# A helical minibinder against an actinomycete WD40 repeat protein

The target is a WD40 repeat domain-containing protein from Actinomycetes, possibly one domain of a longer chain.

Target sequence: MTSTPEGPRAELVTTLIGHGNWVDAVSWAPDESQLVTSGADNTARVWDRTTGETTAVLLGHTGRVKAVAWSPDGTRIATGSYDHTVRLWNAHAHNEIGVIGVHRDRLTDVEWLPSGDQVLTASFDGTARIWPVDVDLDDLRARAIARAYRSLTPEERSAHLLPAH

The starting design is a helical minibinder of 82 residues: QKKSKKDEENLIEFLDILDDAQLLVLLFETAKNKEENEEVAAIFELLLPSFEEFGKKVKDKFPKLYKKVSKKFKKVLKKFKK

In silico complex, binder last:
């Protein structure tokens, strides 16, 4: 016998009622005073642990919010959705900071690097991706330039195309 | 219909372009200042030739997907034409 179960219902502390469909994921705030849930109603919800009341509804996703995670320093919330996006939220003001990542299919999980500067995501697209919390414009530019070069014909690549100036 | 390895590579490239386009729109909407907005818009303009080239290649082999995603891209493009 490897373990002894506790009694079947030691004592329920509270039930968090408010989501309009399945609840898929939960995450504690690190200060333990709040928690966040997410689900099939396309929302995440922030709750006060003591009162059990919703303090905010995080609106913006256009699909099921499958995963949610509170950042280690407590200032941000990350969400992953069936709308294929990874979104970041201010945990205190509850506004959307922005999309920090995308996948080609539904997201299934979101996790923070313990230092809080990166987010790890998983998706039905068969990949896991790592995102900085600040998007790098130089990287996006470099990718766009590389794609533009590949879209040229072999003749355009090797030929000298001389503009008027 | 039989789809070659090249057809799949073209599809992947087309979808990567759309991923970057969607992210650039979101960056444009959250830009800190006019200079950053202009930088984001300039990067988006760099995607247009590639979108058109790979879109043509994808349209023939993946017409339902092309129709869906080209609508999404056109909506995105309108945000930068203001």
């Amino acid at each position: 016998m490897t373990s002894t179960p506790e009694g079947p219902r030691a004592e329920l502390v509270t039930t968090l009622i408010g989501h309009g469909n399945w609840v898929d994921a939960v995450s504690w705030a690190p200060d333990e005073s709040q928690l966040v849930t997410s689900g099939a109603d396309n929302t995440a919800r922030v709750w006060d642990r003591t009162t059990g009341e919703t303090t905010a509804v995080l609106l913006g996703h256009t699909g099921r919010v499958k995963a949610v995670a509170w950042s280690p320093d407590g200032t941000r919330i990350a969400t992953g959705s069936y709308d294929h996006t990874v979104r970041l939220w201010n945990a205190h003001a509850h506004n959307e900071i922005g999309v920090i990542g995308v996948h080609r299919d539904r997201l299934t999980d979101v996790e923070w690097l313990p230092s809080g500067d990166q987010v790890l995501t998983a998706s039905f697209d068969g990949t896991a991706r790592i995102w900085p919390v600040d998007v790098d414009l130089d990287d996006l530019r470099a990718r766009a330039i590389a794609r533009a070069y590949r879209s040229l014909t072999p003749e355009e690549r090797s030929a000298h195309l001389l503009p008027a100036h | 219909q039989k789809k070659s390895k090249k057809d799949e590579e073209n599809l992947i490239e087309f979808l990567d372009i759309l991923d970057d386009a969607q992210l650039l729109v979101l960056l444009f909407e959250t830009a800190k200042n006019k200079e950053e907005n202009e930088e984001v818009a300039a990067i988006f303009e760099l995607l247009l030739p590639s979108f058109e080239e790979f879109g043509k290649k994808v349209k023939d082999k993946f017409p339902k997907l092309y129709k869906k995603v080209s609508k999404k891209f056109k909506k995105v493009l309108k945000k930068f034409k203001k």

The target's site combines a strand surface around V99 and W131, a loop bearing R104, and a helical stretch where L137, L140 and A144 lie among R141, R143, R147 and R150. All structures and binding effects described here come from computation, not experiment.

Each round replaces binder residues in the reference, the best design so far, which is initially the starting design.

## Round 1: I17->V/D20->G/E39->Q

Binder I17 rests on target R147, while D20 pairs with target R143 and R147, and E39 with target R141. When introduced, these replacements are predicted to impair binding severely. No reliable pose emerges, plausibly because two acids serving the arginines are gone.

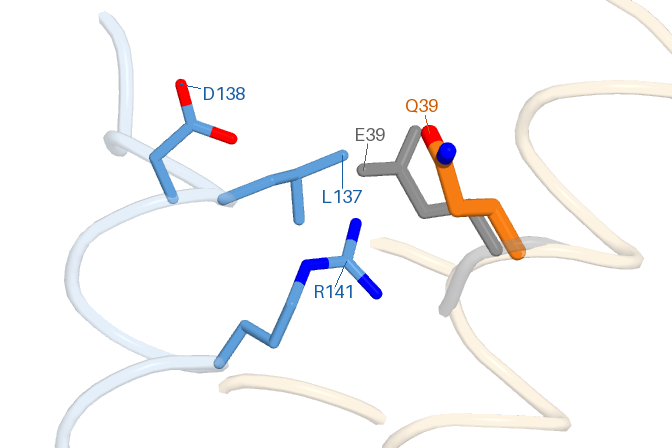
E39->Q on the reference pose near target L137, D138 and R141, with the old side chain gray, the new orange and target residues blue. The close-ups each come from a single predicted structure, whose polar contacts are dashed; the description keeps to bonds found in a majority of the models.

## Round 2: D20->Y/L26->F/E36->L

Besides its salt bridges, binder D20 touches target L140; L26 meets target V99, and E36 meets target L137. Applied together, the replacements yield a looser predicted binder. Its placement is uncertain, but tyrosine cannot supply the charge of D20.

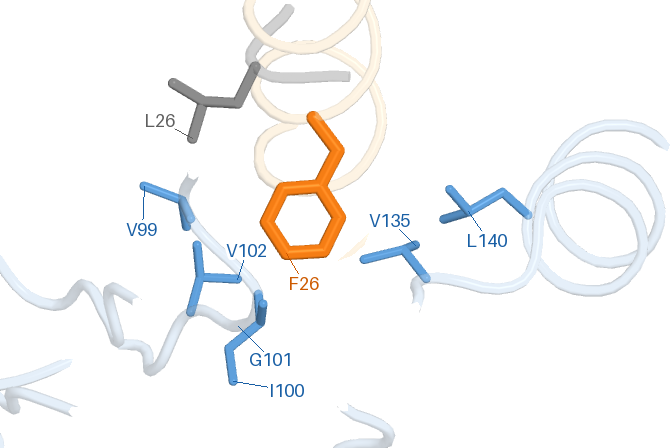
L26->F on the reference pose near target V99, V102 and V135.

## Round 3: D16->Q/I43->M/S50->M

Binder D16 pairs with target R104, I43 sits against target L137, L140 and R141, and S50 touches target R147. Carrying these replacements, the binder is expected to attach far less firmly. Without a dependable pose, lost charge and poor methionine fit both remain possible causes.

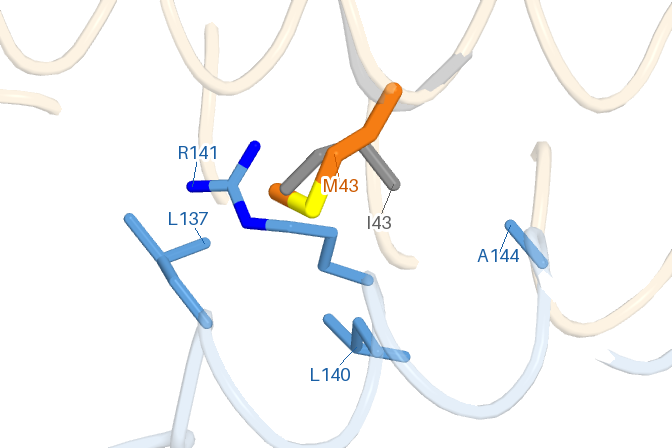
I43->M on the reference pose near target L137, L140, R141 and A144.

## Round 4: I12->V/L26->F/V40->E

Binder I12 grazes target R104, L26 contacts target V99, and V40 contacts target L137. The replacements sharply impair predicted binding. The arrangement is unresolved, though pressing a carboxylate against leucine is probably costly.

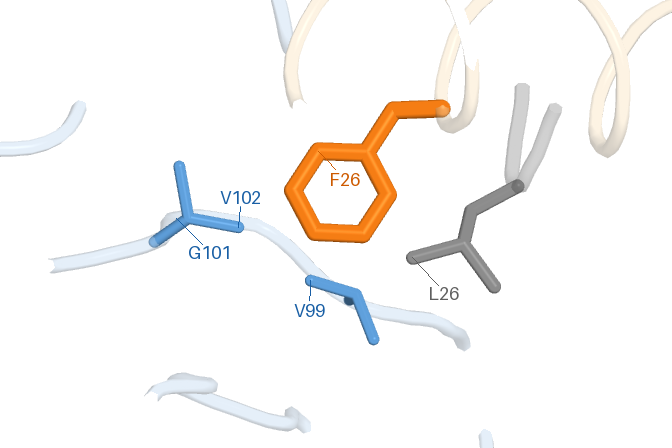
L26->F on the reference pose near target V99, G101 and V102.

## Round 5: Q22->Y/I43->Y/E53->Q

Binder Q22 brushes target T85 and V102, I43 lies against target L137, L140 and R141, and E53 hydrogen-bonds to target S151. This set yields a looser binder in the model. No pose is trustworthy; tyrosine may be too large for position 43.

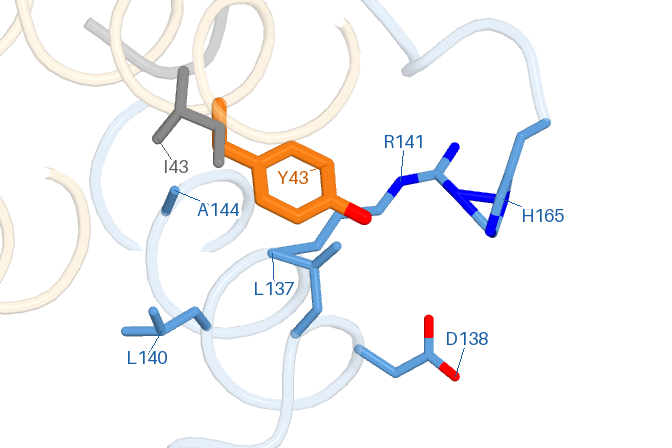
I43->Y near target L137, L140, R141 and A144.

## Round 6: D20->W/L27->V/E39->N

Binder D20 and E39 pair with the target's helical arginines, and L27 touches target V135. So altered, the binder is predicted to attach less firmly. It finds no convincing placement, and as in round 1, removing both acids is a likely contributor.

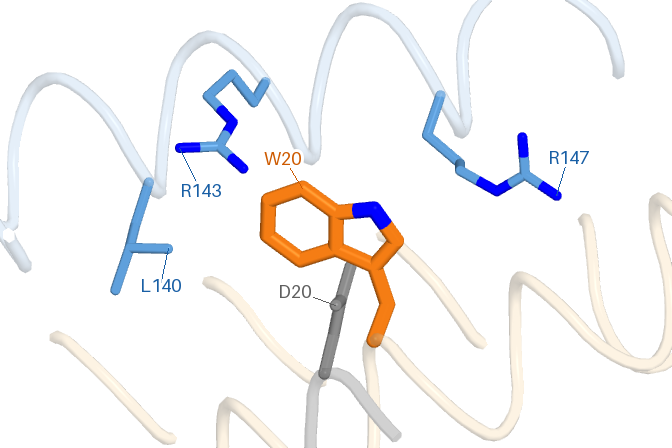
D20->W near target L140, R143 and R147.

## Round 7: D16->T/D19->K/I43->M

Binder D16 and D19 both pair with target R104, D19 also touches target V102, and I43 covers target L137 and L140. These replacements impair computed binding. The pose is uncertain, but lysine could repel the arginine that both aspartates attracted.

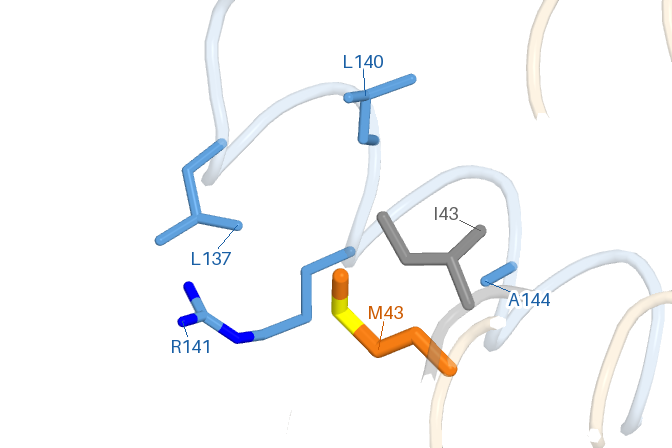
I43->M near target L137, L140, R141 and A144.

## Round 8: L24->G/L26->M/L46->M

The binder's three leucines contact target L140, V99 and A144, respectively. Replacing them yields a looser predicted binder. No clear pose results; glycine removes a packing side chain and may also destabilize the first helix.

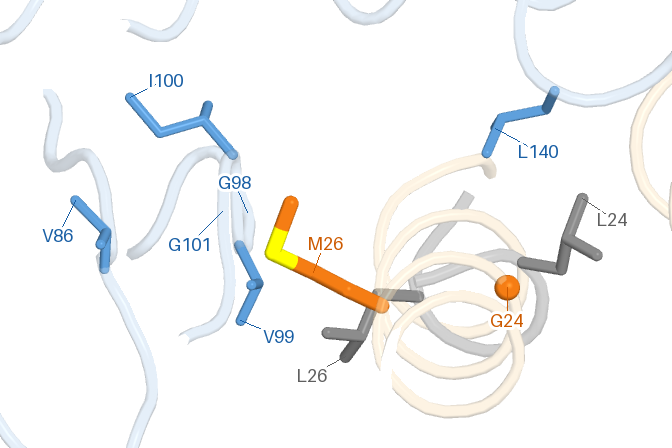
L26->M/L24->G on the reference pose near target V99, I100 and L140.

## Round 9: D19->L/L26->N/P49->V

Binder D19 contacts target V102 and R104, L26 touches target V99, and P49, in the second helix, has no steady partner. Carrying these replacements, the binder is expected to attach much more firmly, and it becomes the reference.

Binder L19 now spreads across target V99, I100, G101, V102 and W131, a largely nonpolar patch that should suit leucine better than aspartate. V49 reaches target L152 and H160, and removing proline may steady the helix. N26 only skims target I97. Elsewhere, binder E8 and L11 engage target R104, D16 switches to target R129, and L47 leaves target A144. The gain cannot be assigned to one replacement.

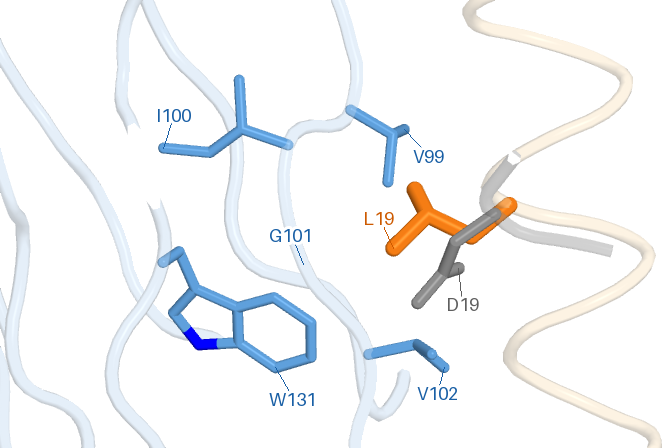
D19->L near target V99, I100, G101, V102 and W131, with the old binder laid onto the new pose.

## Round 10: L23->F/L24->F/E36->L

Binder L23 and L24 share target L140, L23 also meets target V135, and E36 lay against target L137 in the starting design. The replacements greatly impair predicted binding. No reliable pose survives, perhaps because two aromatic rings crowd a surface that accommodates leucines.

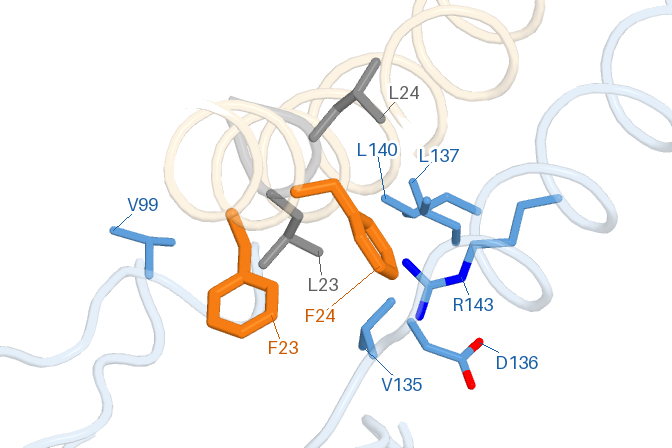
L23->F/L24->F on the reference pose near target V135, L137 and L140.

## Round 11: I12->F/L15->A/V49->P

Binder I12 grazes target R129, L15 rests on target R104, and V49 touches target L152 and H160. This combination yields a much looser binder in the model. The pose is unresolved; restored proline may distort the helix, while alanine offers less packing surface.

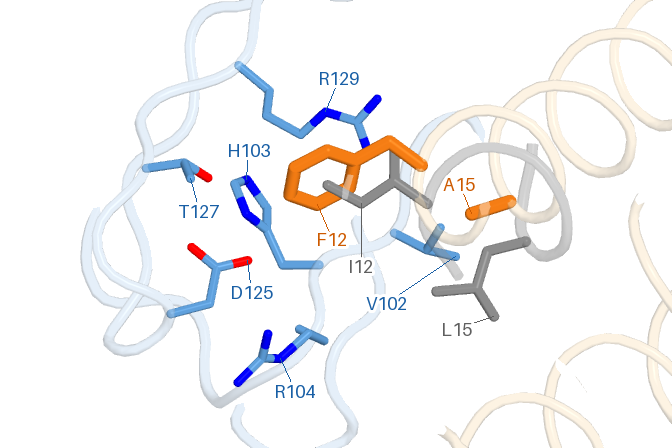
I12->F/L15->A near target V102, R104 and R129.

## Round 12: D16->N/L19->F/L46->I

Binder D16 pairs with target R129, L19 fills the strand patch, and L46 touches target A144 and L162. With these replacements, predicted attachment is far less firm.

Binder N16 loses the salt bridge, and F19 keeps only target V99 and I100, suggesting that the patch selects for shape as well as hydrophobicity. I46 trades target L162 for I145. Binder L11 and L15 leave target R104, and new contacts with target A144 and A148 apparently do not compensate.

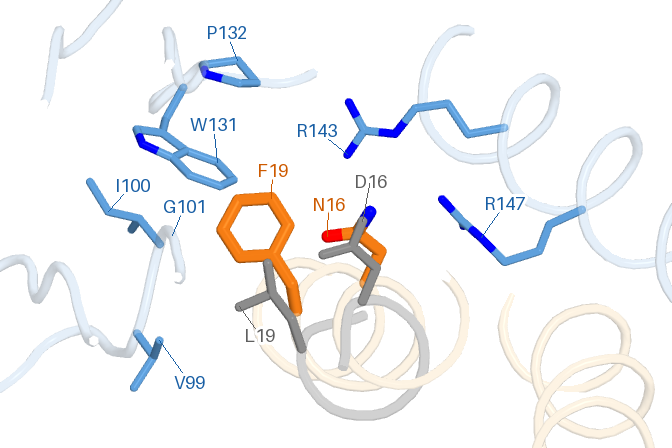
L19->F/D16->N near target V99, I100, W131 and R147.

## Round 13: E8->T/L11->E/E45->Q

Binder E8 forms a salt bridge with target R104, L11 leans on that arginine, and E45 has no steady partner. When introduced, the replacements greatly improve predicted binding, giving a new reference.

Binder E11 both packs against target R104 and pairs with its charge, while T8 hardly reaches it and Q45 stays free. Moving the acid one helical turn probably lets a single side chain serve both the arginine's nonpolar stem and its charged tip, although that change is not tested alone.

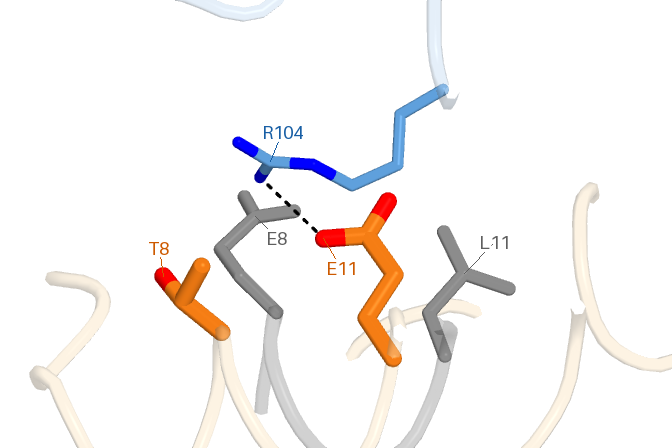
L11->E/E8->T beside target R104.

## Round 14: I43->L/S50->L/K79->I

Binder I43 contacts target L137, L140 and R141, S50 touches target R147, and K79, in the third helix, has no lasting contact. The set yields a looser predicted binder.

Binder L43 gives up target L137. L50 reaches target A144, R147, A148 and L152, but binder F54 loses target R147, and I79 stays free. The added bulk at 50 may displace useful neighboring contacts.

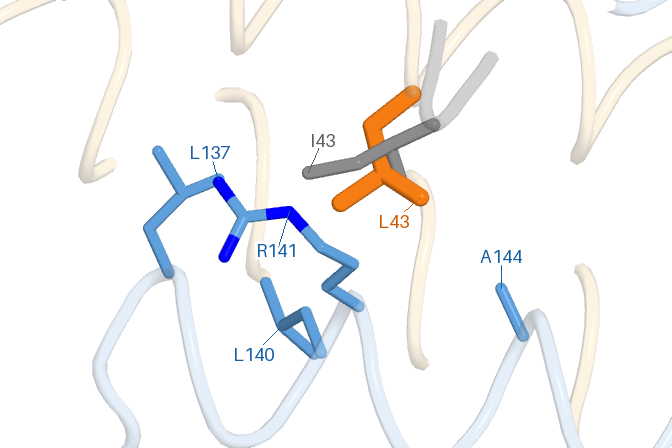
I43->L near target L137, L140, R141 and A144.

## Round 15: N37->K/V40->I/S50->L

Binder N37 has no steady partner, V40 touches target L137, and S50 touches target R147. Carrying these replacements, the binder is expected to attach less firmly.

Binder K37 stays free, I40 keeps its contact, and L50 adds target A148 and L152. However, binder I17 and F54 lose target R147, and I43 loses target L140, again suggesting that extra bulk unsettles the fit.

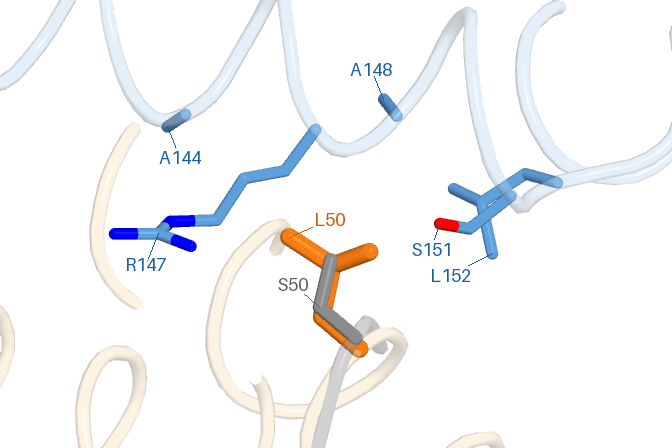
S50->L near target R147, A148 and L152.

## Round 16: T8->E/L23->Q/V69->S

Binder T8 skims target R104, L23 rests on target L140, and V69 makes no lasting target contact. The replacements strongly impair computed binding. No dependable pose appears; glutamine may suit the nonpolar contact poorly, and serine could weaken the binder's own fold.

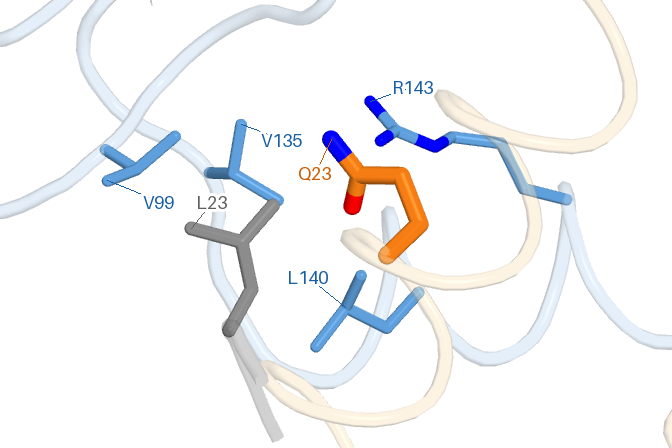
L23->Q on the reference pose near target V135, L140 and R143.

## Round 17: K6->E/Q45->K/S50->F

Binder K6 and Q45 lack steady partners, while S50 touches target R147. Applied together, the replacements yield a much looser predicted binder.

Binder E6 and K45 remain free. F50 contacts target R147 and S151, and binder F54 again loses that arginine. Crowding is plausible, but these modest contact changes do not explain so large a drop.

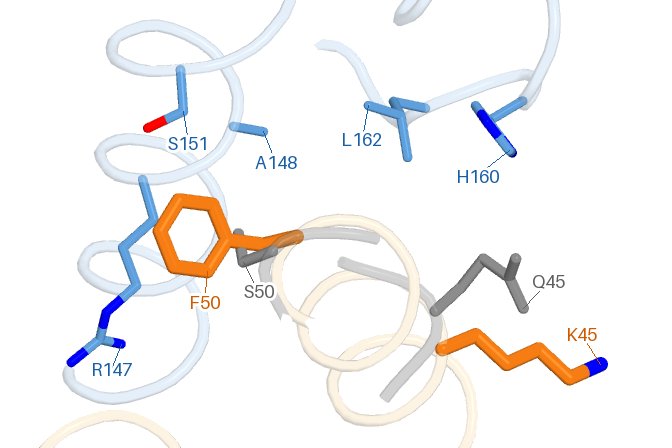
S50->F/Q45->K near target R147, S151 and H160.

## What the target wants from a binder

The best design comes from round 13 and carries E8->T/L11->E/D19->L/L26->N/E45->Q/P49->V. It is predicted to bind far better than the start, with a confidently modelled interface.

Its sequence: QKKSKKDTENEIEFLDILLDAQLLVNLFETAKNKEENEEVAAIFQLLLVSFEEFGKKVKDKFPKLYKKVSKKFKKVLKKFKK

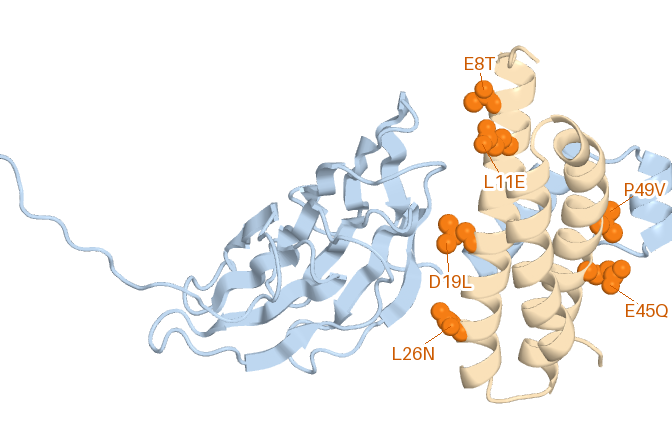
The whole final complex, with the target pale blue, the binder pale orange and side chains that differ from the start as orange spheres.

The predictions favor acids facing the target's arginines: binder E11 for R104, E13 for R147 and R150, D16 for R129, D20 for R143 and R147, and E39 for R141. Between these, they favor aliphatic side chains of the right shape: binder L19 on the target's strand patch, L23 and L24 on target L140, V40 and I43 on target L137, L46 on target A144, and V49 on target L152 and H160. Binder position 50 appears best kept small, leaving room for F54 against target R147.

The predictions disfavor neutralizing binder positions 16, 20 or 39, placing aromatics at 19, 23, 24 or 43, putting polar groups at 23 or 40, enlarging 50, and restoring proline at 49. Because every round changes several residues, each of these preferences is an inference from combined replacements.